A proline ends the chain of the target, a phosphopantetheine-binding protein from an unclassified Nocardia, and its ring lies between the heavy chain (HC) and light chain (LC) of the starting antibody Fv. All structures and binding effects described here are computed, not measured.

Target sequence: MTATTTKVASYITSSFARDLVGTELPGDADLHAMGIVNSLGLVRLVSWVGQEFDIPVAELDFTPDQFHTVDRIVEFIRIHTDRRP

Starting Fv: VH: QVQLLQSGAELVRPGASVTLSCKASGYLFIGFYTHWVKQTPVRGLDWIGAFKAYNNKTASNQKVKGRAILTADKSSSTAYMELRSLTSEDSAVYYCTRFVREPDEFVWGTGTTVTVSS VL: DVLMTQTPLSLPVSLGGQASISCRSSQSVLDEDGDTLLEWYLQKPGQSPKLLIYKASNRASGVPDRFSGSGSGTDFTLKISRVETEDLGVYYCFQGEHSPFTFGGGTKLEIK

Computed backbone of the complex, before any changes:
Amino acid sequence: MTATTTKVASYITSSFARDLVGTELPGDADLHAMGIVNSLGLVRLVSWVGQEFDIPVAELDFTPDQFHTVDRIVEFIRIHTDRRP
Amino acid sequence: QVQLLQSGAELVRPGASVTLSCKASGYLFIGFYTHWVKQTPVRGLDWIGAFKAYNNKTASNQKVKGRAILTADKSSSTAYMELRSLTSEDSAVYYCTRFVREPDEFVWGTGTTVTVSS
Amino acid sequence: DVLMTQTPLSLPVSLGGQASISCRSSQSVLDEDGDTLLEWYLQKPGQSPKLLIYKASNRASGVPDRFSGSGSGTDFTLKISRVETEDLGVYYCFQGEHSPFTFGGGTKLEIK
Repeated sequence: MTATTTKVASYITSSFARDLVGTELPGDADLHAMGIVNSLGLVRLVSWVGQEFDIPVAELDFTPDQFHTVDRIVEFIRIHTDRRP
Repeated sequence: QVQLLQSGAELVRPGASVTLSCKASGYLFIGFYTHWVKQTPVRGLDWIGAFKAYNNKTASNQKVKGRAILTADKSSSTAYMELRSLTSEDSAVYYCTRFVREPDEFVWGTGTTVTVSS
Repeated sequence: DVLMTQTPLSLPVSLGGQASISCRSSQSVLDEDGDTLLEWYLQKPGQSPKLLIYKASNRASGVPDRFSGSGSGTDFTLKISRVETEDLGVYYCFQGEHSPFTFGGGTKLEIK
């Protein structure tokens, strides 16, 4: 499990699904279908990703399904970040 | 396609300053660090620093002691490095680079030769 | 700073021969995910450096399989089998885990 994956999964459980804290959230679990992240939650999640990983999310053209699983969020982060100096 | 086009050769005198440019295309310029690398025959390649235009984040090699000033122009997608108080040791080829995913690598600009001569 | 010690400085080889270049880092270049952030670049005369190997052992796109990278921890090796004229130039190792990022001193590959 990558450091990014751990950070994303922890944010999601602590912010949207506290009953799952300490439980491993599968990377391919559909957060929308499971009711963990609704439309307002998606706005918060995208904003947090931009702030936490230094990504200019307001300047990017992306689709909501890129944030439906931890795996997709991690891939979005990976593509939009560089090697930190 | 990611491209980094650098300004032309510079001939400058000791004690002067020079500003090098690096025009980026093919990606969201403001969202990524532009890195600068110095190359001399004696020391090879030395990383100078990096700048991200989105939020003005800067990292610098302490060896340059603030003589290298990194900036950018968001509207033209152009990174700049100003080298101050030039000496003959600043004679080098200077590259700008950008880190790319898939594969994980730096993409290098065309390079700018700076010659400091009295 | 992470010191990258590259040997030899000059490496004469015969066309069709084999070359081996060593790179040692003064500390580990593993990132927090267990990836080794060690790269090999070739710079041909008049050109920018070009990536050959990333993450110690992965060939970049378009790089022939006669180039291979190996090693772990702090000791790394680039091997070139059946050296061709297009392989001539200066080879650099590079670490991208620790700021400041650092390069090896270079190895000039030349025909003897």

Numbering is sequential along each chain. Binder residues carry the prefix HC or LC, and the rest belong to the target. The Fv covers the tail from T81 to P85, the preceding helix around R78, a patch from D54 to L60, and T2 and A3. Each mutant is compared with its parent sequence, the best design so far.

Following HC I30D/H35L, the binder is predicted to hold the target far less tightly. In the parent sequence, HC I30 of CDR-H1 rests against E59 and HC H35 against P85, whereas the mutant cannot be placed reliably. An aspartate beside E59 may be repelled, although either swap could be responsible.

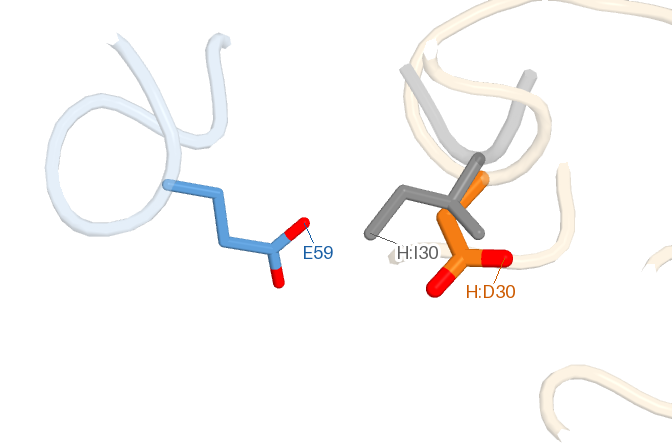
HC I30D is shown near E59, with the old side chain gray, the new one orange and the target blue. Only one of the repeated predictions is pictured each time, with dashes for its possible hydrogen bonds; some don't hold up in repeat predictions, and the text doesn't count them.

On evaluation, HC R101E/LC S99Y is expected to bind much more weakly than the parent sequence. HC R101 in CDR-H3 hydrogen-bonds to the backbone of R78 and T81, and LC S99 in CDR-L3 grazes P85. No dependable complex emerges for the mutant. Glutamate cannot donate such bonds, and tyrosine may crowd the proline.

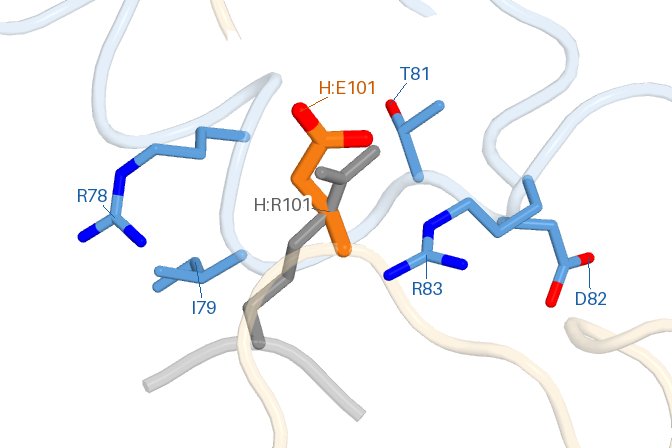
HC R101E is shown with R78, I79 and T81 to R83.

LC E39P gives a binder likely looser, by prediction, than the parent sequence. This CDR-L1 swap removes a salt bridge to R83, which also loses its packing with LC F101 and now lies near the like-charged HC R101. A new contact from LC L37 does not compensate, suggesting that R83 needs its acidic partner.

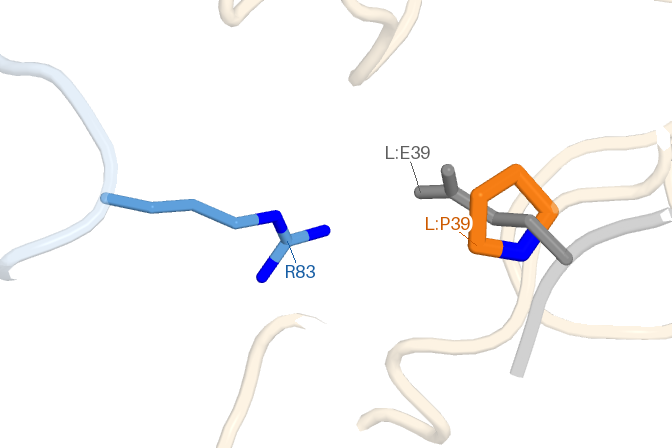
LC E39P is shown beside R83.

Under HC G31L/Y33V, the modelled interaction is strongly disfavoured. In the parent CDR-H1, HC G31 skims P56 and H80, while HC Y33 contacts D82 and P85 and hydrogen-bonds to D82 through its own backbone. The mutant's position is uncertain, but valine may be too short to replace the ring, or leucine too large to replace glycine.

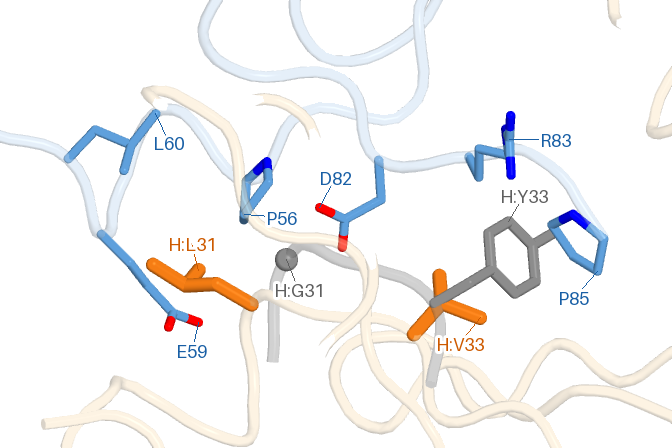
HC G31L/Y33V is shown with P56, E59, L60, D82, R83 and P85.

When HC Y33I/LC F101Y is introduced, the predicted complex is far weaker and has no trustworthy geometry. Isoleucine removes the ring that spans D82 and P85, and tyrosine adds a hydroxyl where LC F101 meets R83 and P85. Losing HC Y33 is a plausible cause, though it is not isolated.

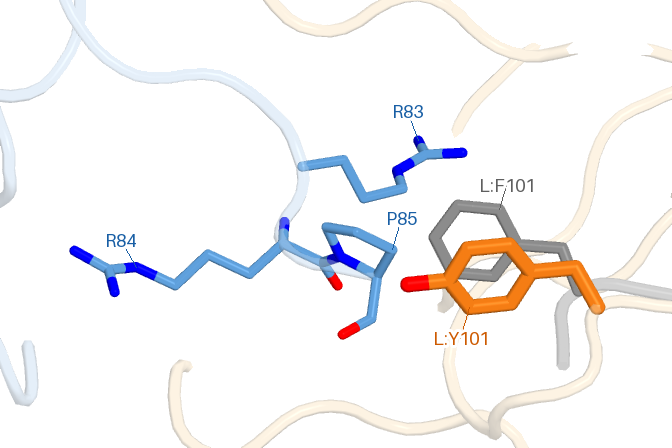
LC F101Y is overlaid on the parent pose beside R83, R84 and P85.

Prediction places HC Y33P/F99E far below the parent sequence, without a credible binding mode. Proline lacks both the ring and the backbone NH that HC Y33 offers D82. In CDR-H3, glutamate replaces a ring lying against D82 and R83, and may repel the aspartate.

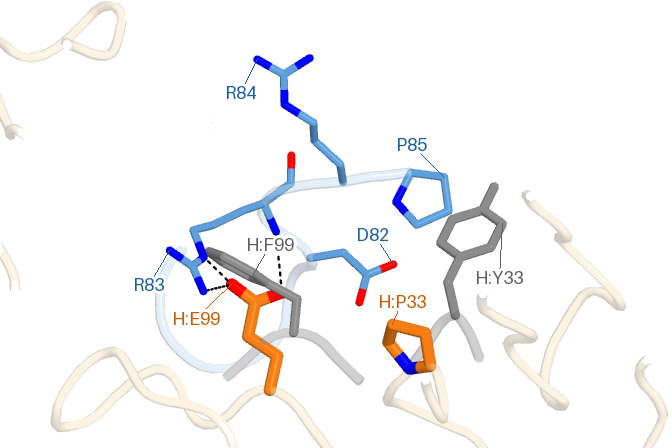
HC Y33P/F99E is shown with D82 to P85.

Following HC F32I/F99P, the binder is expected to bind less tightly. HC F32 leans on H80 and D82, whereas isoleucine only brushes D82, and HC P99 keeps R83 but loses D82. New contacts to the tail from HC K52 and HC R101 apparently fail to make up for the missing aromatic packing.

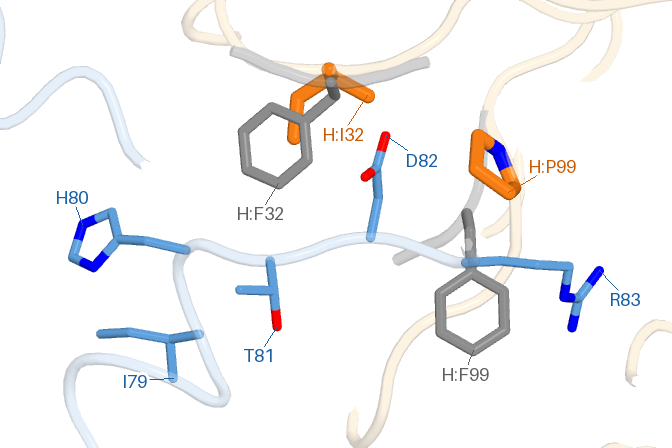
HC F32I/F99P is shown with I79 to R83.

HC A50F/LC S99R is computed to bind more weakly than the parent sequence. Both new side chains touch P85, and the arginine hydrogen-bonds to its backbone. However, HC W47 and HC A59 lose P85, and the salt bridge from HC K52 to D54 breaks. Added bulk seems to displace the proline from its pocket.

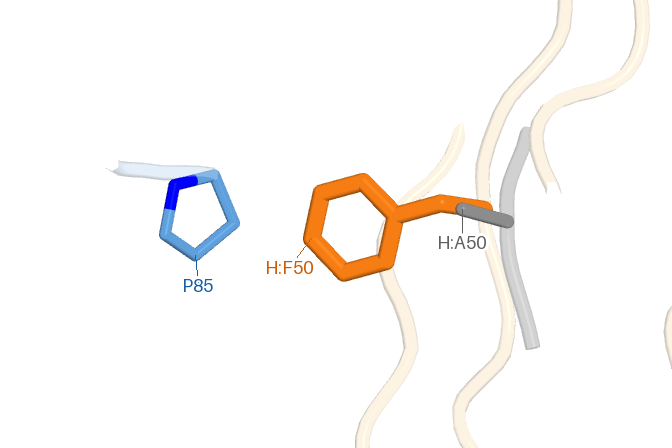
HC A50F is shown next to P85.

HC D104L/LC F101W is predicted to be roughly on par with the parent sequence. HC D104 scarcely reaches R78, and leucine finds no lasting contact, while tryptophan retains the packing against R83 and P85. Elsewhere, HC Y54 gains I55 and HC F32 loses H80. A larger ring appears tolerable in this part of CDR-L3.

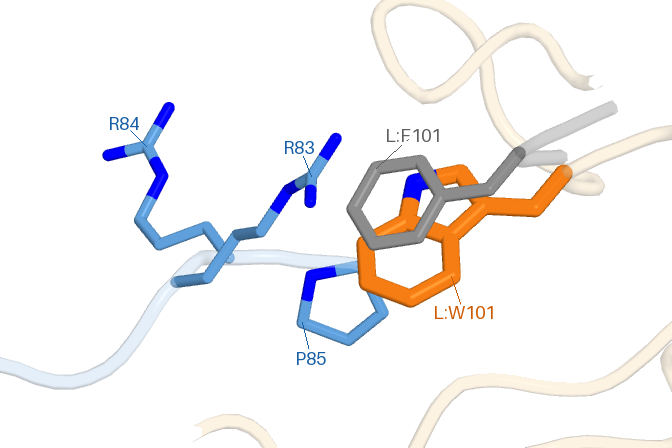
LC F101W is shown with R83, R84 and P85.

Under HC F99N, the computed interaction is essentially unaffected, and the parent sequence is retained. Asparagine keeps the contact with R83 and gives up D82, which gains a salt bridge from HC K52. An aromatic ring therefore seems dispensable here.

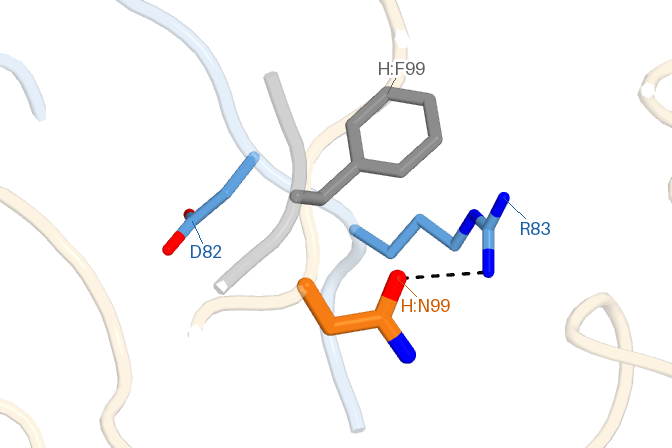
HC F99N is shown with D82 and R83.

When HC F99K/F106Q is introduced, the modelled complex is much weaker and its arrangement unresolved. Lysine brings a positive charge to a position touching D82 and R83, and may repel the arginine. HC F106 has only marginal contact with R83, so its replacement might instead disturb the base of CDR-H3.

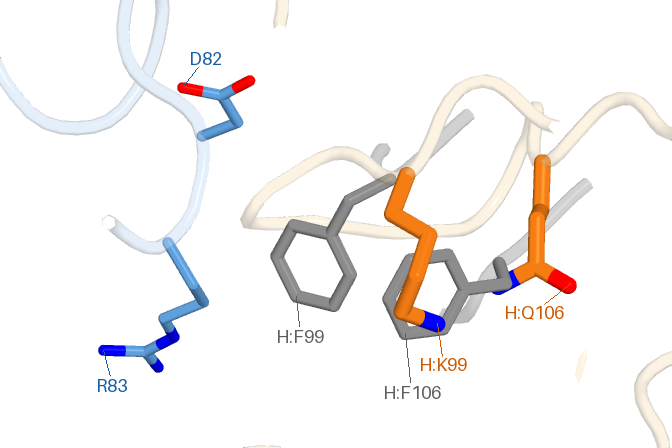
HC F99K/F106Q is shown with D82 and R83.

HC A50F/R101F falls below the parent sequence in predicted binding. HC F101 settles against D82 and R83, giving up arginine's hydrogen bonds to R78 and T81. HC F50 still touches P85, but HC W47 and HC A59 again lose it, and HC K52 loses its salt bridge. The same losses in both mutants carrying HC A50F point to crowding by that ring.

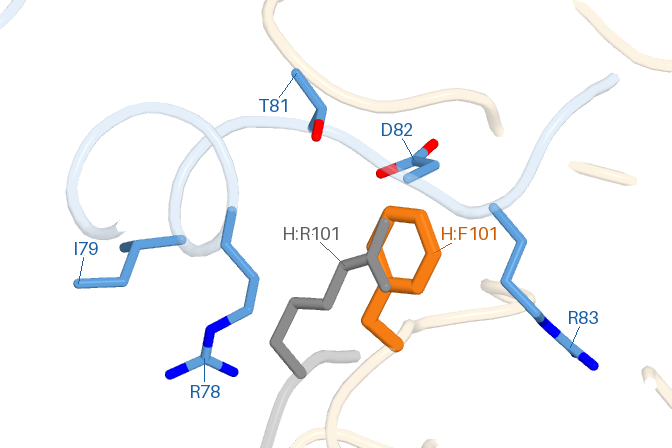
HC R101F is shown with R78, I79 and T81 to R83.

Following HC Y54F/N55R, the binder is predicted to bind more tightly, and this CDR-H2 mutant becomes the parent sequence. Tyrosine contacts P56, whereas phenylalanine lies along D54, I55 and P56. Arginine replaces asparagine's hydrogen bond to D54 with a salt bridge, and also hydrogen-bonds to the side chain and backbone of Q51. Together the swaps appear to cover more of this patch, outweighing the loss of the HC K52 salt bridge.

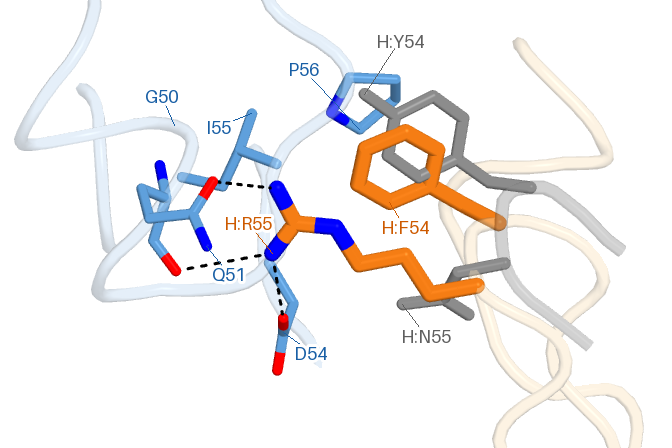
HC Y54F/N55R is shown with G50, Q51, D54, I55 and P56.

Evaluated alone, HC R101N is expected to bind more strongly than the new parent sequence and is carried forward. Asparagine keeps the hydrogen bonds to the backbone of R78 and T81 without placing a positive charge beside R78. Relief of that repulsion probably explains the gain, which comes despite lost packing on I79 and lost contacts from HC D104 to R78 and HC F106 to R83.

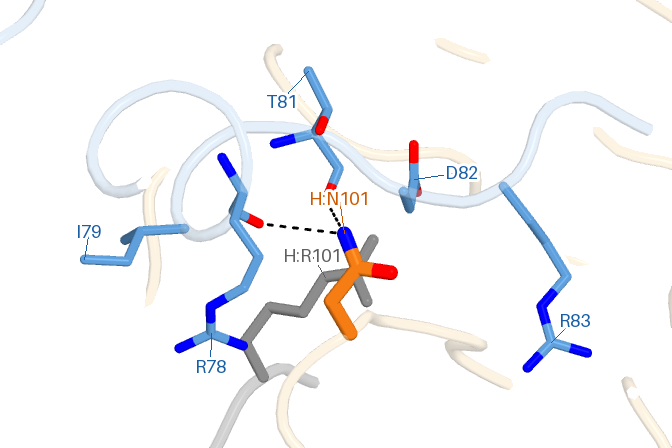
HC R101N is shown with R78, I79 and T81 to R83.

HC K52Q/K57F gives a binder modelled as far looser than the parent sequence. HC K52 hydrogen-bonds to the backbone of D54, which glutamine hardly reaches, and phenylalanine loses the faint contact of HC K57 with the same residue. HC R55 also loses side-chain bonding and packing with Q51. Removing both positive charges near D54 may unsettle CDR-H2.

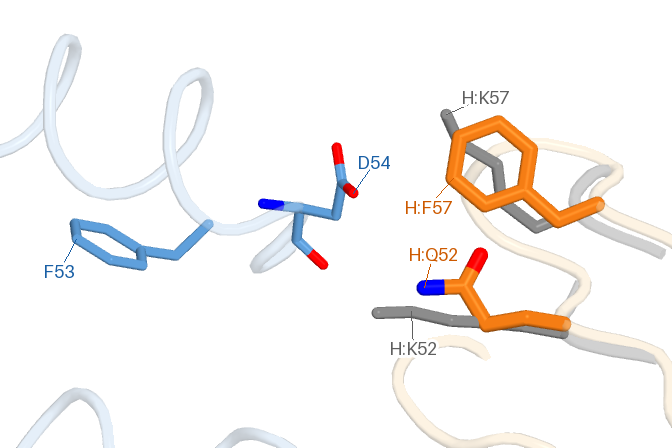
HC K52Q/K57F is shown with F53 and D54.

Prediction places HC K52R/E102I above the parent sequence, and both swaps are kept. Arginine exchanges lysine's hydrogen bond to the D54 backbone for packing and a salt bridge with that residue. Isoleucine trades glutamate's salt bridge with R78 for nonpolar contact with I79, and HC V100 now meets D82. Either swap, or both, could supply the gain.

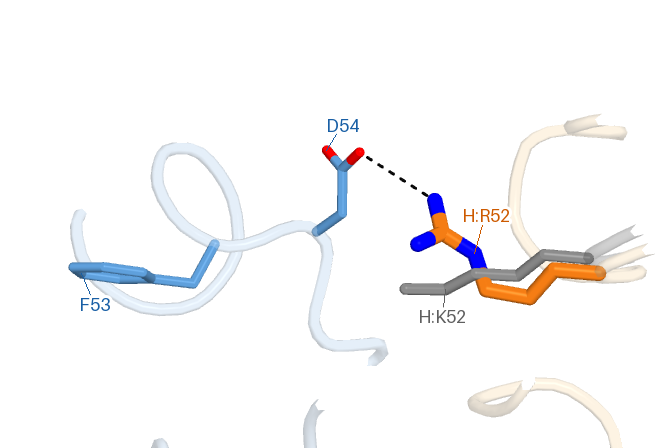
HC K52R is shown with F53 and D54.

The best design overall carries HC K52R/Y54F/N55R/R101N/E102I with an unchanged LC. It is predicted to bind far better than the starting Fv, and its interface is modelled with confidence.

Final Fv: VH: QVQLLQSGAELVRPGASVTLSCKASGYLFIGFYTHWVKQTPVRGLDWIGAFRAFRNKTASNQKVKGRAILTADKSSSTAYMELRSLTSEDSAVYYCTRFVNIPDEFVWGTGTTVTVSS VL: DVLMTQTPLSLPVSLGGQASISCRSSQSVLDEDGDTLLEWYLQKPGQSPKLLIYKASNRASGVPDRFSGSGSGTDFTLKISRVETEDLGVYYCFQGEHSPFTFGGGTKLEIK

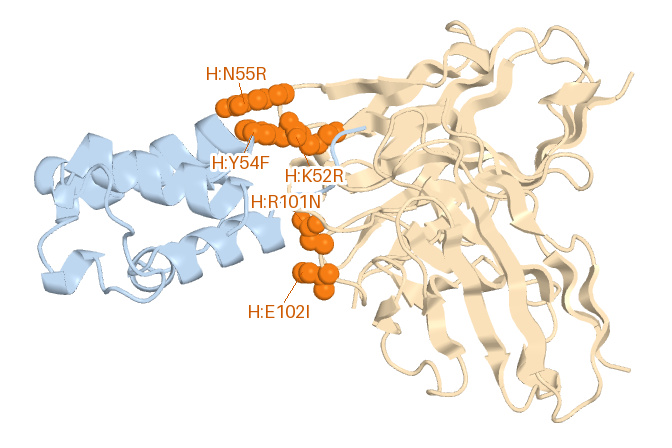
The final complex is shown with the target pale blue, the binder pale orange and the swapped side chains as orange spheres.

Against this target, the predictions favour positive, hydrogen-bonding side chains around D54 and Q51, supplied by HC R52 and HC R55, with the ring of HC F54 along I55 and P56. Beside R78 they favour a neutral hydrogen-bond donor, HC N101, which is the only gain traced to a single swap, and they accommodate nonpolar HC I102 against I79. The tail appears best served by acidic LC E39 opposite R83, aromatic rings at HC F32, HC Y33 and LC F101, and a small HC A50 that leaves room for P85 among HC H35, HC W47 and HC A59. The predictions argue against removing the acidic partner of R83. With the caution due to paired swaps, they also disfavour crowding P85, replacing HC Y33, stripping positive charge from around D54, placing either charge at HC position 99, or putting an acid at HC position 30 or 101.